# Recognizing an acidic, aromatic surface on L-rhamnose mutarotase

The site on this Staphylococcaceae L-rhamnose mutarotase posed a mixed chemical problem. Its helices and loops placed carboxylates, which are costly to strip of water, beside tryptophan and tyrosine rings, which offer surfaces for packing. A nanobody had to accommodate both.

Target sequence: MNKIANVMYVKKGCYEEYKKRHDLIWPEMKEMLKNHGVSNYHIYLNEKNGELFTVLDIENQSLYSEIANHKICQEWWDYMADIMYVNSDNSPKYQLLKEVFFLE

Starting nanobody: QVQLVESGGGLVQAEGSLRLSCLVSGDLFSEGNLGWYRQAPGKQREFVARISILEIIDYADSVRGRFTISKDNSKKTLYLQMGSLQPEDTAVYYCRLIARGSYWGQGTQVTVSS

A model of the two together, with the target as the first chain:
Amino acid sequence: MNKIANVMYVKKGCYEEYKKRHDLIWPEMKEMLKNHGVSNYHIYLNEKNGELFTVLDIENQSLYSEIANHKICQEWWDYMADIMYVNSDNSPKYQLLKEVFFLE
Amino acid sequence: QVQLVESGGGLVQAEGSLRLSCLVSGDLFSEGNLGWYRQAPGKQREFVARISILEIIDYADSVRGRFTISKDNSKKTLYLQMGSLQPEDTAVYYCRLIARGSYWGQGTQVTVSS
């Protein structure tokens, strides 16, 4: 299991809606993530500026990388695009974060 | 069951106007994001306009300022008011509801003559 962290961005005024949509995450989206080796997926919101810090476990990078091509992922991006900062294909703008400390 | 039915397409001269309607049957009208897409001959389907559950509106750059999206929750109807139409707007226009995946209408033809 590998751990990944990144930051994404939700628009001001949309924080409560962001949480609601994830509380009601589509069963098909959840199943797709699990089938691609994703687990322990946490998203933390900095309410001062809309930063969404994600931390998740992945089985391997190859399987994880295939998620972006899955139809349900692209549908989820289209669904979320109204409340997030996104690229031209509606994928979330993000920055991969470097791990600088681990304590077992 | 959810069905989307577009209407209001037709032939119009350049600089003209049309209003498209999309009637949504079923329970999901208020639970999803609603939008218009179009597909010109030989091209891929492209985004035109969206109105979300929060009523956040977005437009493709090519139609911004000319088209207006709106909805009527009581009639379960999505609208697209198209103004200043140009031949490049010629396409089949599709209504889309995104709730748990996508529901699409069959499309309505818009043809803009020069």

All structures and outcomes here were computed by a structure prediction model, and none was tested experimentally. Numbering runs sequentially along each chain, without an antibody scheme. Every mutation was in the nanobody, and each variant was built on and compared with the baseline, the best design up to that point.

## Lysine in place of Ser102

Ser102, in CDR3, formed a hydrogen bond with the target's Glu75. Lysine was predicted to be severely damaging. The model could not place the variant reliably. Despite its complementary charge, lysine may have been too long for this spot, since the nanobody's Arg96 already paired with target Glu75 and Asp78.

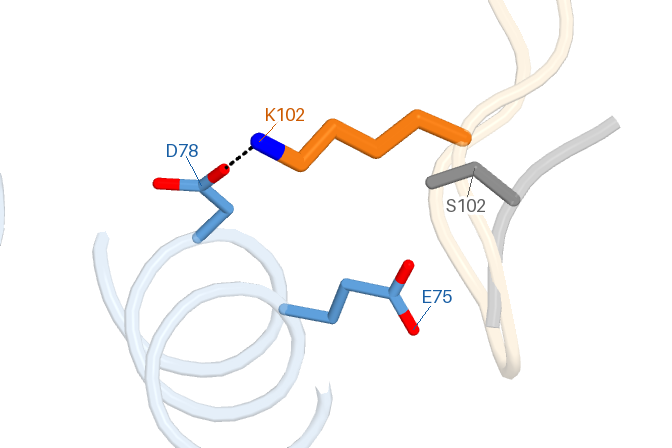
Lysine in place of Ser102 near target Glu75 and Asp78, with the old side chain gray, the new one orange and target residues blue. Only one of the repeated predictions is pictured each time, with dashes for its possible hydrogen bonds; a bond that most other predictions lack is treated as absent in the text.

## Threonine in place of Asn33, glycine in place of Ala99

Asn33, in CDR1, lay against target Tyr79 and hydrogen-bonded to its backbone, while the backbone of Ala99, in CDR3, bonded to target Trp26. Predicted binding was much weaker, and no dependable complex emerged. Threonine may have lacked the amide's reach, or glycine may have loosened the loop.

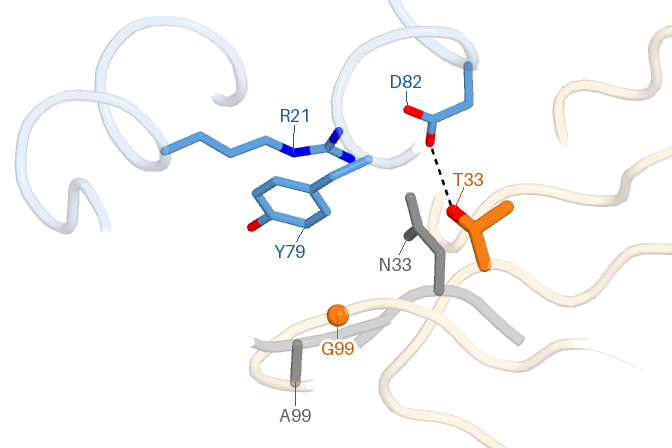
Threonine in place of Asn33 and glycine in place of Ala99, with target Arg21, Tyr79 and Asp82.

## Threonine in place of Asn33, leucine in place of Ile98

Here the Asn33 mutation accompanied one at Ile98, a CDR3 residue resting on target Trp26, Asp78 and Tyr79. The variant was far inferior by the score, and its placement was uncertain. Leucine kept the hydrophobic character but moved the branch point, an effect that could not be separated from losing the asparagine.

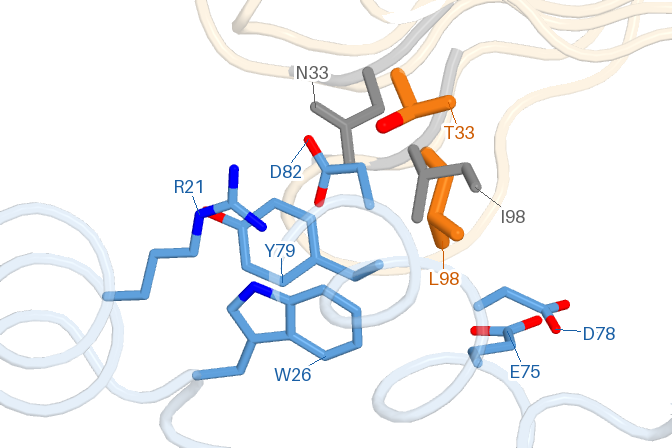
Leucine in place of Ile98 and threonine in place of Asn33, with target Arg21, Trp26, Glu75, Asp78, Tyr79 and Asp82.

## Proline in place of Arg50, alanine in place of Ser52

Both original CDR2 residues touched target Asp82, and Ser52 hydrogen-bonded to it. The pair of mutations was predicted to be highly damaging, leaving the binding mode unresolved. Alanine removed the hydroxyl, and proline could have distorted the strand.

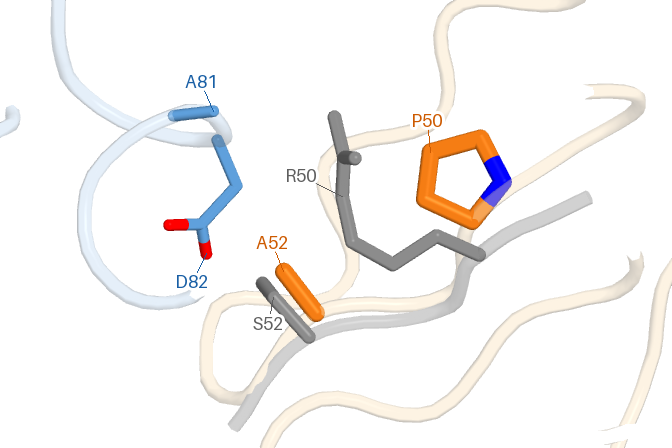
Proline in place of Arg50 and alanine in place of Ser52, with target Ala81 and Asp82.

## Phenylalanine in place of Ile98, leucine in place of Ala99

Ile98 sat among target Trp26, Asp78 and Tyr79, and Ala99 made its backbone bond to Trp26. With both enlarged, predicted binding fell sharply. No reliable arrangement was found, perhaps because adjacent bulky side chains crowded the loop.

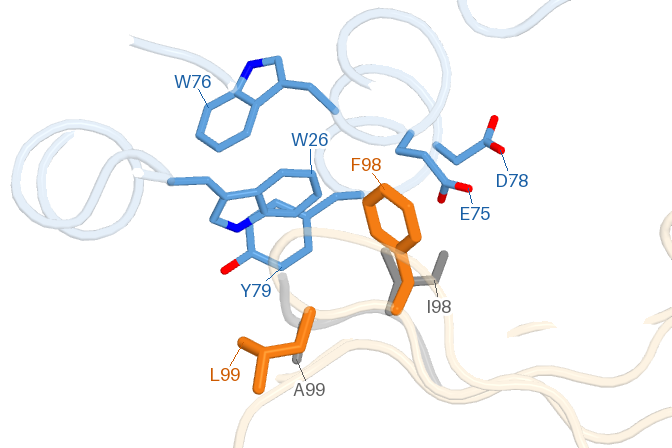
Phenylalanine in place of Ile98 and leucine in place of Ala99, laid onto the baseline pose beside target Trp26, Glu75, Trp76, Asp78 and Tyr79.

## Arginine in place of Ser52, phenylalanine in place of Ile56

Ser52 bonded to target Asp82, whereas Ile56, also in CDR2, only grazed target Cys14, Asp82 and Ile83. By the score, this variant was greatly inferior. It could not be positioned with confidence. Arginine can pair with aspartate, but may not have fitted where a small hydroxyl had served; the added ring was another suspect.

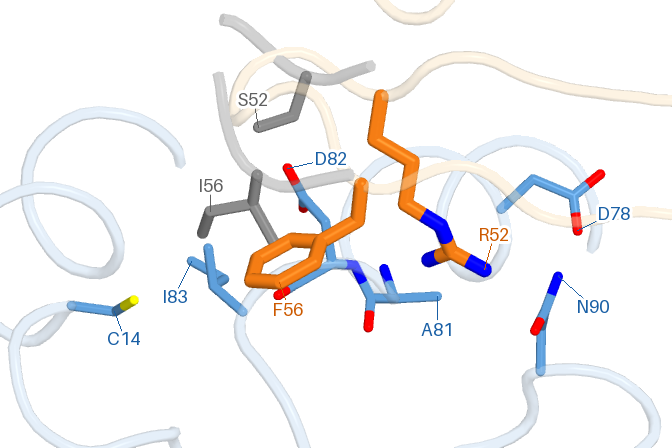
Arginine in place of Ser52 and phenylalanine in place of Ile56, with target Cys14, Asp78, Ala81, Asp82, Ile83 and Asn90.

## Threonine in place of Asn33, alanine in place of Ser102

Asn33 and Ser102 supplied hydrogen bonds to the target's Tyr79 backbone and Glu75, respectively. Predicted binding was far weaker, again without a trustworthy complex. Every variant containing Thr33 had fared badly, which cast suspicion on it, although it was never tried alone.

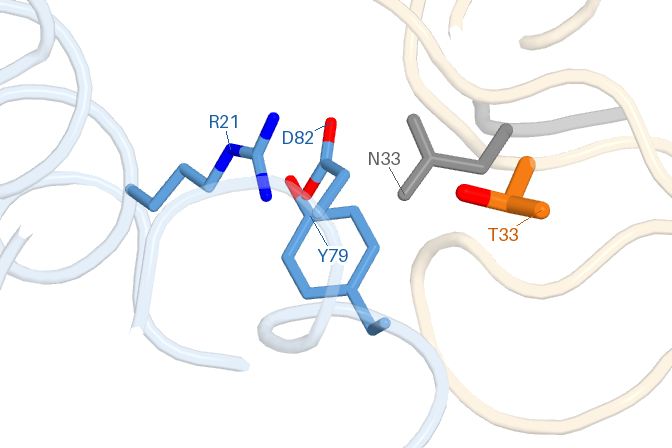
Threonine in place of Asn33, with target Arg21, Tyr79 and Asp82.

## Tyrosine in place of Ile53

Ile53, in CDR2, made only glancing contact with target Glu17, Arg21 and Tyr79. Tyrosine was predicted to be advantageous, and this variant became the baseline. Tyr53 packed against those same residues and hydrogen-bonded to Glu17 and Arg21. A longer side chain with a polar tip apparently reached charged groups that isoleucine could not satisfy.

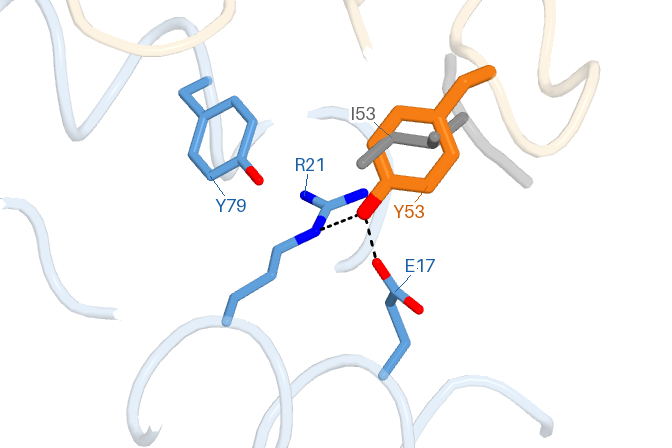
Tyrosine in place of Ile53, with target Glu17, Arg21 and Tyr79.

## Glycine in place of Glu55, phenylalanine in place of Ala99

Glu55, in CDR2, had no persistent target contact, and Ala99 had its backbone bond to target Trp26. Predicted binding was stronger, so both mutations joined Tyr53 in the baseline. The contacts did not explain the gain: Gly55 stayed clear of the target, and Phe99 merely brushed Trp26. Removing a negative charge near an acidic surface may have helped.

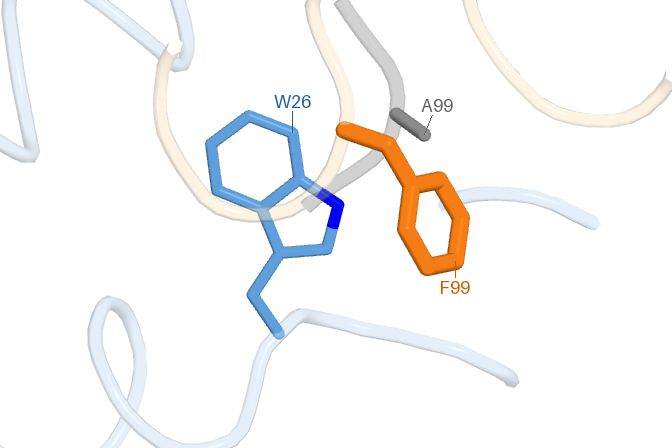
Phenylalanine in place of Ala99, with target Trp26.

## Methionine in place of Leu54, isoleucine in place of Phe99

Leu54, in CDR2, leaned on target Glu17, and Phe99 lightly touched target Trp26. Although both positions remained hydrophobic, the mutations were predicted to be very damaging. The complex was poorly defined. Side-chain shape presumably mattered, but at which position was unclear.

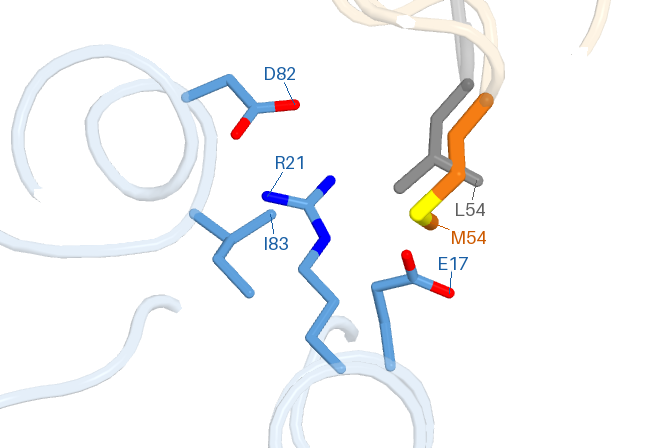
Methionine in place of Leu54, with target Glu17, Arg21, Asp82 and Ile83.

## Threonine in place of Tyr53, asparagine in place of Ile98

Tyr53 engaged target Glu17, Arg21 and Tyr79, while Ile98 packed against target Trp26, Asp78 and Tyr79. This variant was far superior by the score and became the baseline.

Thr53 kept only a faint contact with Arg21, so the tyrosine's bonds were dispensable in this setting. Asn98 hydrogen-bonded to target Glu75 and to the backbone of Glu75 and Tyr79, while still packing on Tyr79. The nanobody's Asn33 traded its packing on Tyr79 for a bond to the target's Asp78 backbone, and Phe99 settled against target Trp26 and Tyr79. An amide, able to donate and accept hydrogen bonds, probably suited this helix better than a hydrocarbon, though these paired mutations alone could not establish that.

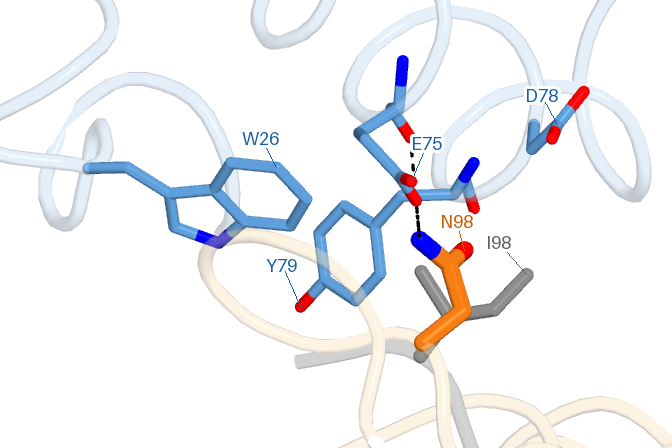
Asparagine in place of Ile98, with target Trp26, Glu75, Asp78 and Tyr79.

## Tyrosine in place of Leu54, glutamine in place of Arg100

Leu54 touched target Glu17. Arg100, in CDR3, lay along target Trp26, Pro27 and Glu28 and formed a salt bridge with Glu28. Predicted binding dropped steeply, and the model settled on no credible complex. Neutral glutamine could not preserve the ion pair, and tyrosine may have been too bulky.

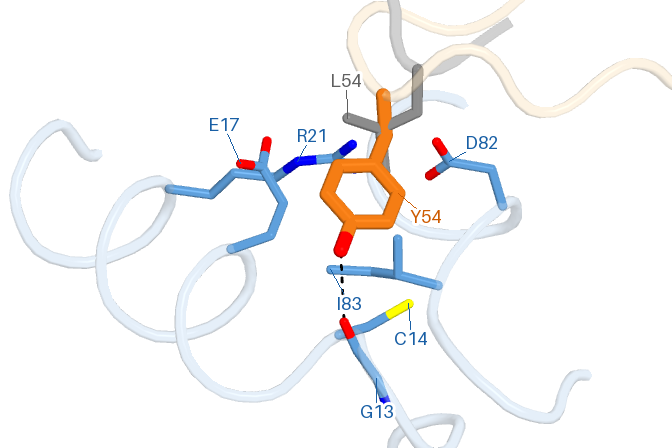
Tyrosine in place of Leu54, with target Gly13, Cys14, Glu17, Arg21, Asp82 and Ile83.

## Threonine in place of Ile56

In this baseline, Ile56 rested against target Asp82. Threonine was predicted to be tolerated, with no clear gain, and was not carried forward. It kept the contact, suggesting that either β-branched side chain could provide the modest packing there.

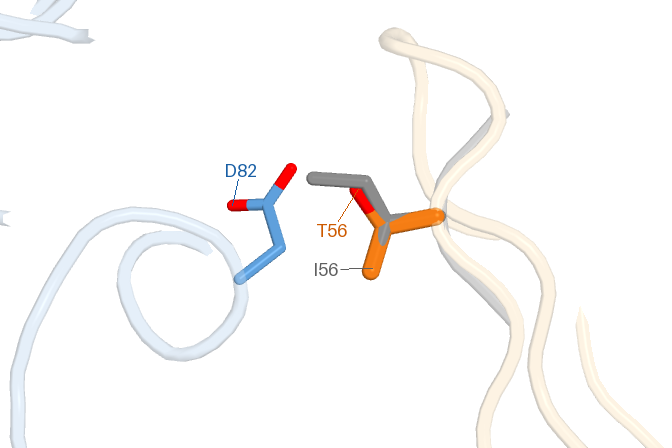
Threonine in place of Ile56, with target Asp82.

## Threonine in place of Ile56, isoleucine in place of Asn98

Ile56 touched target Asp82, and Asn98 made its hydrogen bonds to target Glu75 and Tyr79. The variant was markedly inferior by the score. Thr56 still met Asp82, and Ile98 resumed its original packing, without the amide's bonds. Asn33 also lost its bond to the target's Asp78 backbone, and Phe99 its packing on target Trp26. Because Thr56 alone had been neutral, the loss pointed to position 98, where asparagine seemed to support neighboring contacts as well as its own.

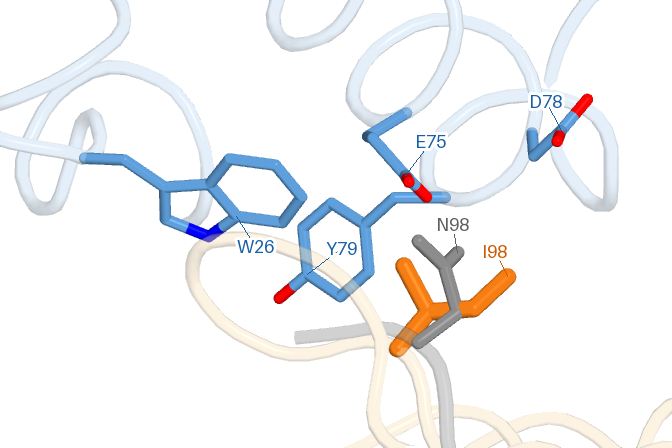
Isoleucine in place of Asn98, with target Trp26, Glu75, Asp78 and Tyr79.

## Threonine in place of Ile56, glutamate in place of Asp58

Ile56 packed against target Asp82, while Asp58, also in CDR2, had no lasting partner on the target. Predicted binding was essentially unchanged, and the baseline stood. Thr56 retained its contact and Glu58 made no stable one, consistent with a charge-preserving mutation outside the interface.

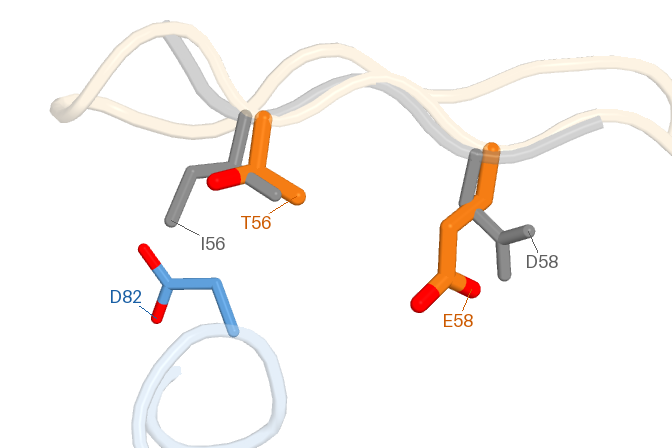
Threonine in place of Ile56 and glutamate in place of Asp58, with target Asp82.

## Leucine in place of Asn33

Asn33 hydrogen-bonded to the backbone of target Asp78 and Tyr79. Leucine, similar in size but nonpolar, was predicted to be strongly damaging. It only packed against Asp78, and the nanobody's Asn98 lost both its packing and its backbone bond with Tyr79. The asparagines thus appeared to hold each other in position.

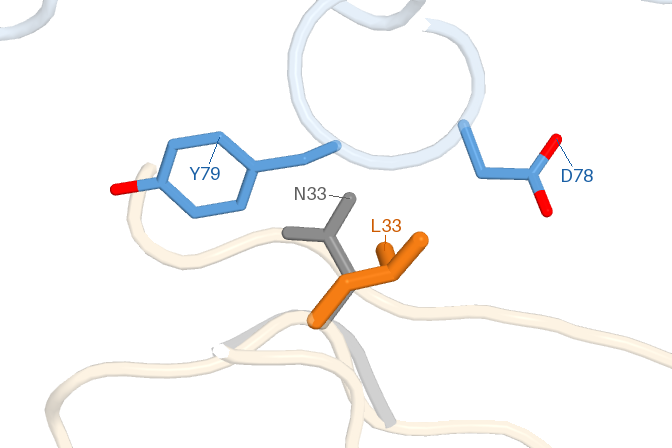
Leucine in place of Asn33, with target Asp78 and Tyr79.

## What the predictions favored

The best design carried Thr53, Gly55, Asn98 and Phe99. It was far superior to the starting nanobody by the score, and its interface was modelled with confidence.

Final nanobody: QVQLVESGGGLVQAEGSLRLSCLVSGDLFSEGNLGWYRQAPGKQREFVARISTLGIIDYADSVRGRFTISKDNSKKTLYLQMGSLQPEDTAVYYCRLNFRGSYWGQGTQVTVSS

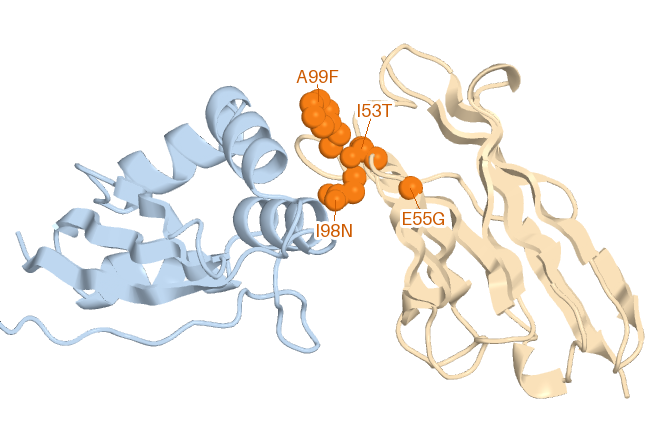
The final complex, with the target pale blue, the nanobody pale orange and side chains that differ from the start as orange spheres.

Above all, the predictions favored asparagines at nanobody positions 33 and 98, bonding to the target backbone at Glu75, Asp78 and Tyr79. Around them, the preferred design met target carboxylates with small hydroxyls or arginines: Ser52 at Asp82, Ser102 at Glu75, Arg96 at Glu75 and Asp78, and Arg100 at Glu28. Nonpolar packing came from the nanobody's Phe99 on target Trp26 and Tyr79, and Leu54 on target Glu17. Positions 56 and 58 accepted the mild changes tried.

The clearest things to avoid were hydrocarbon side chains at 33 or 98 and lysine at 102. Replacing Ser52, Leu54 or Arg100 also looked risky, though only in paired mutations. On this surface, the predictions rewarded well-placed hydrogen bonds more consistently than added bulk or positive charge.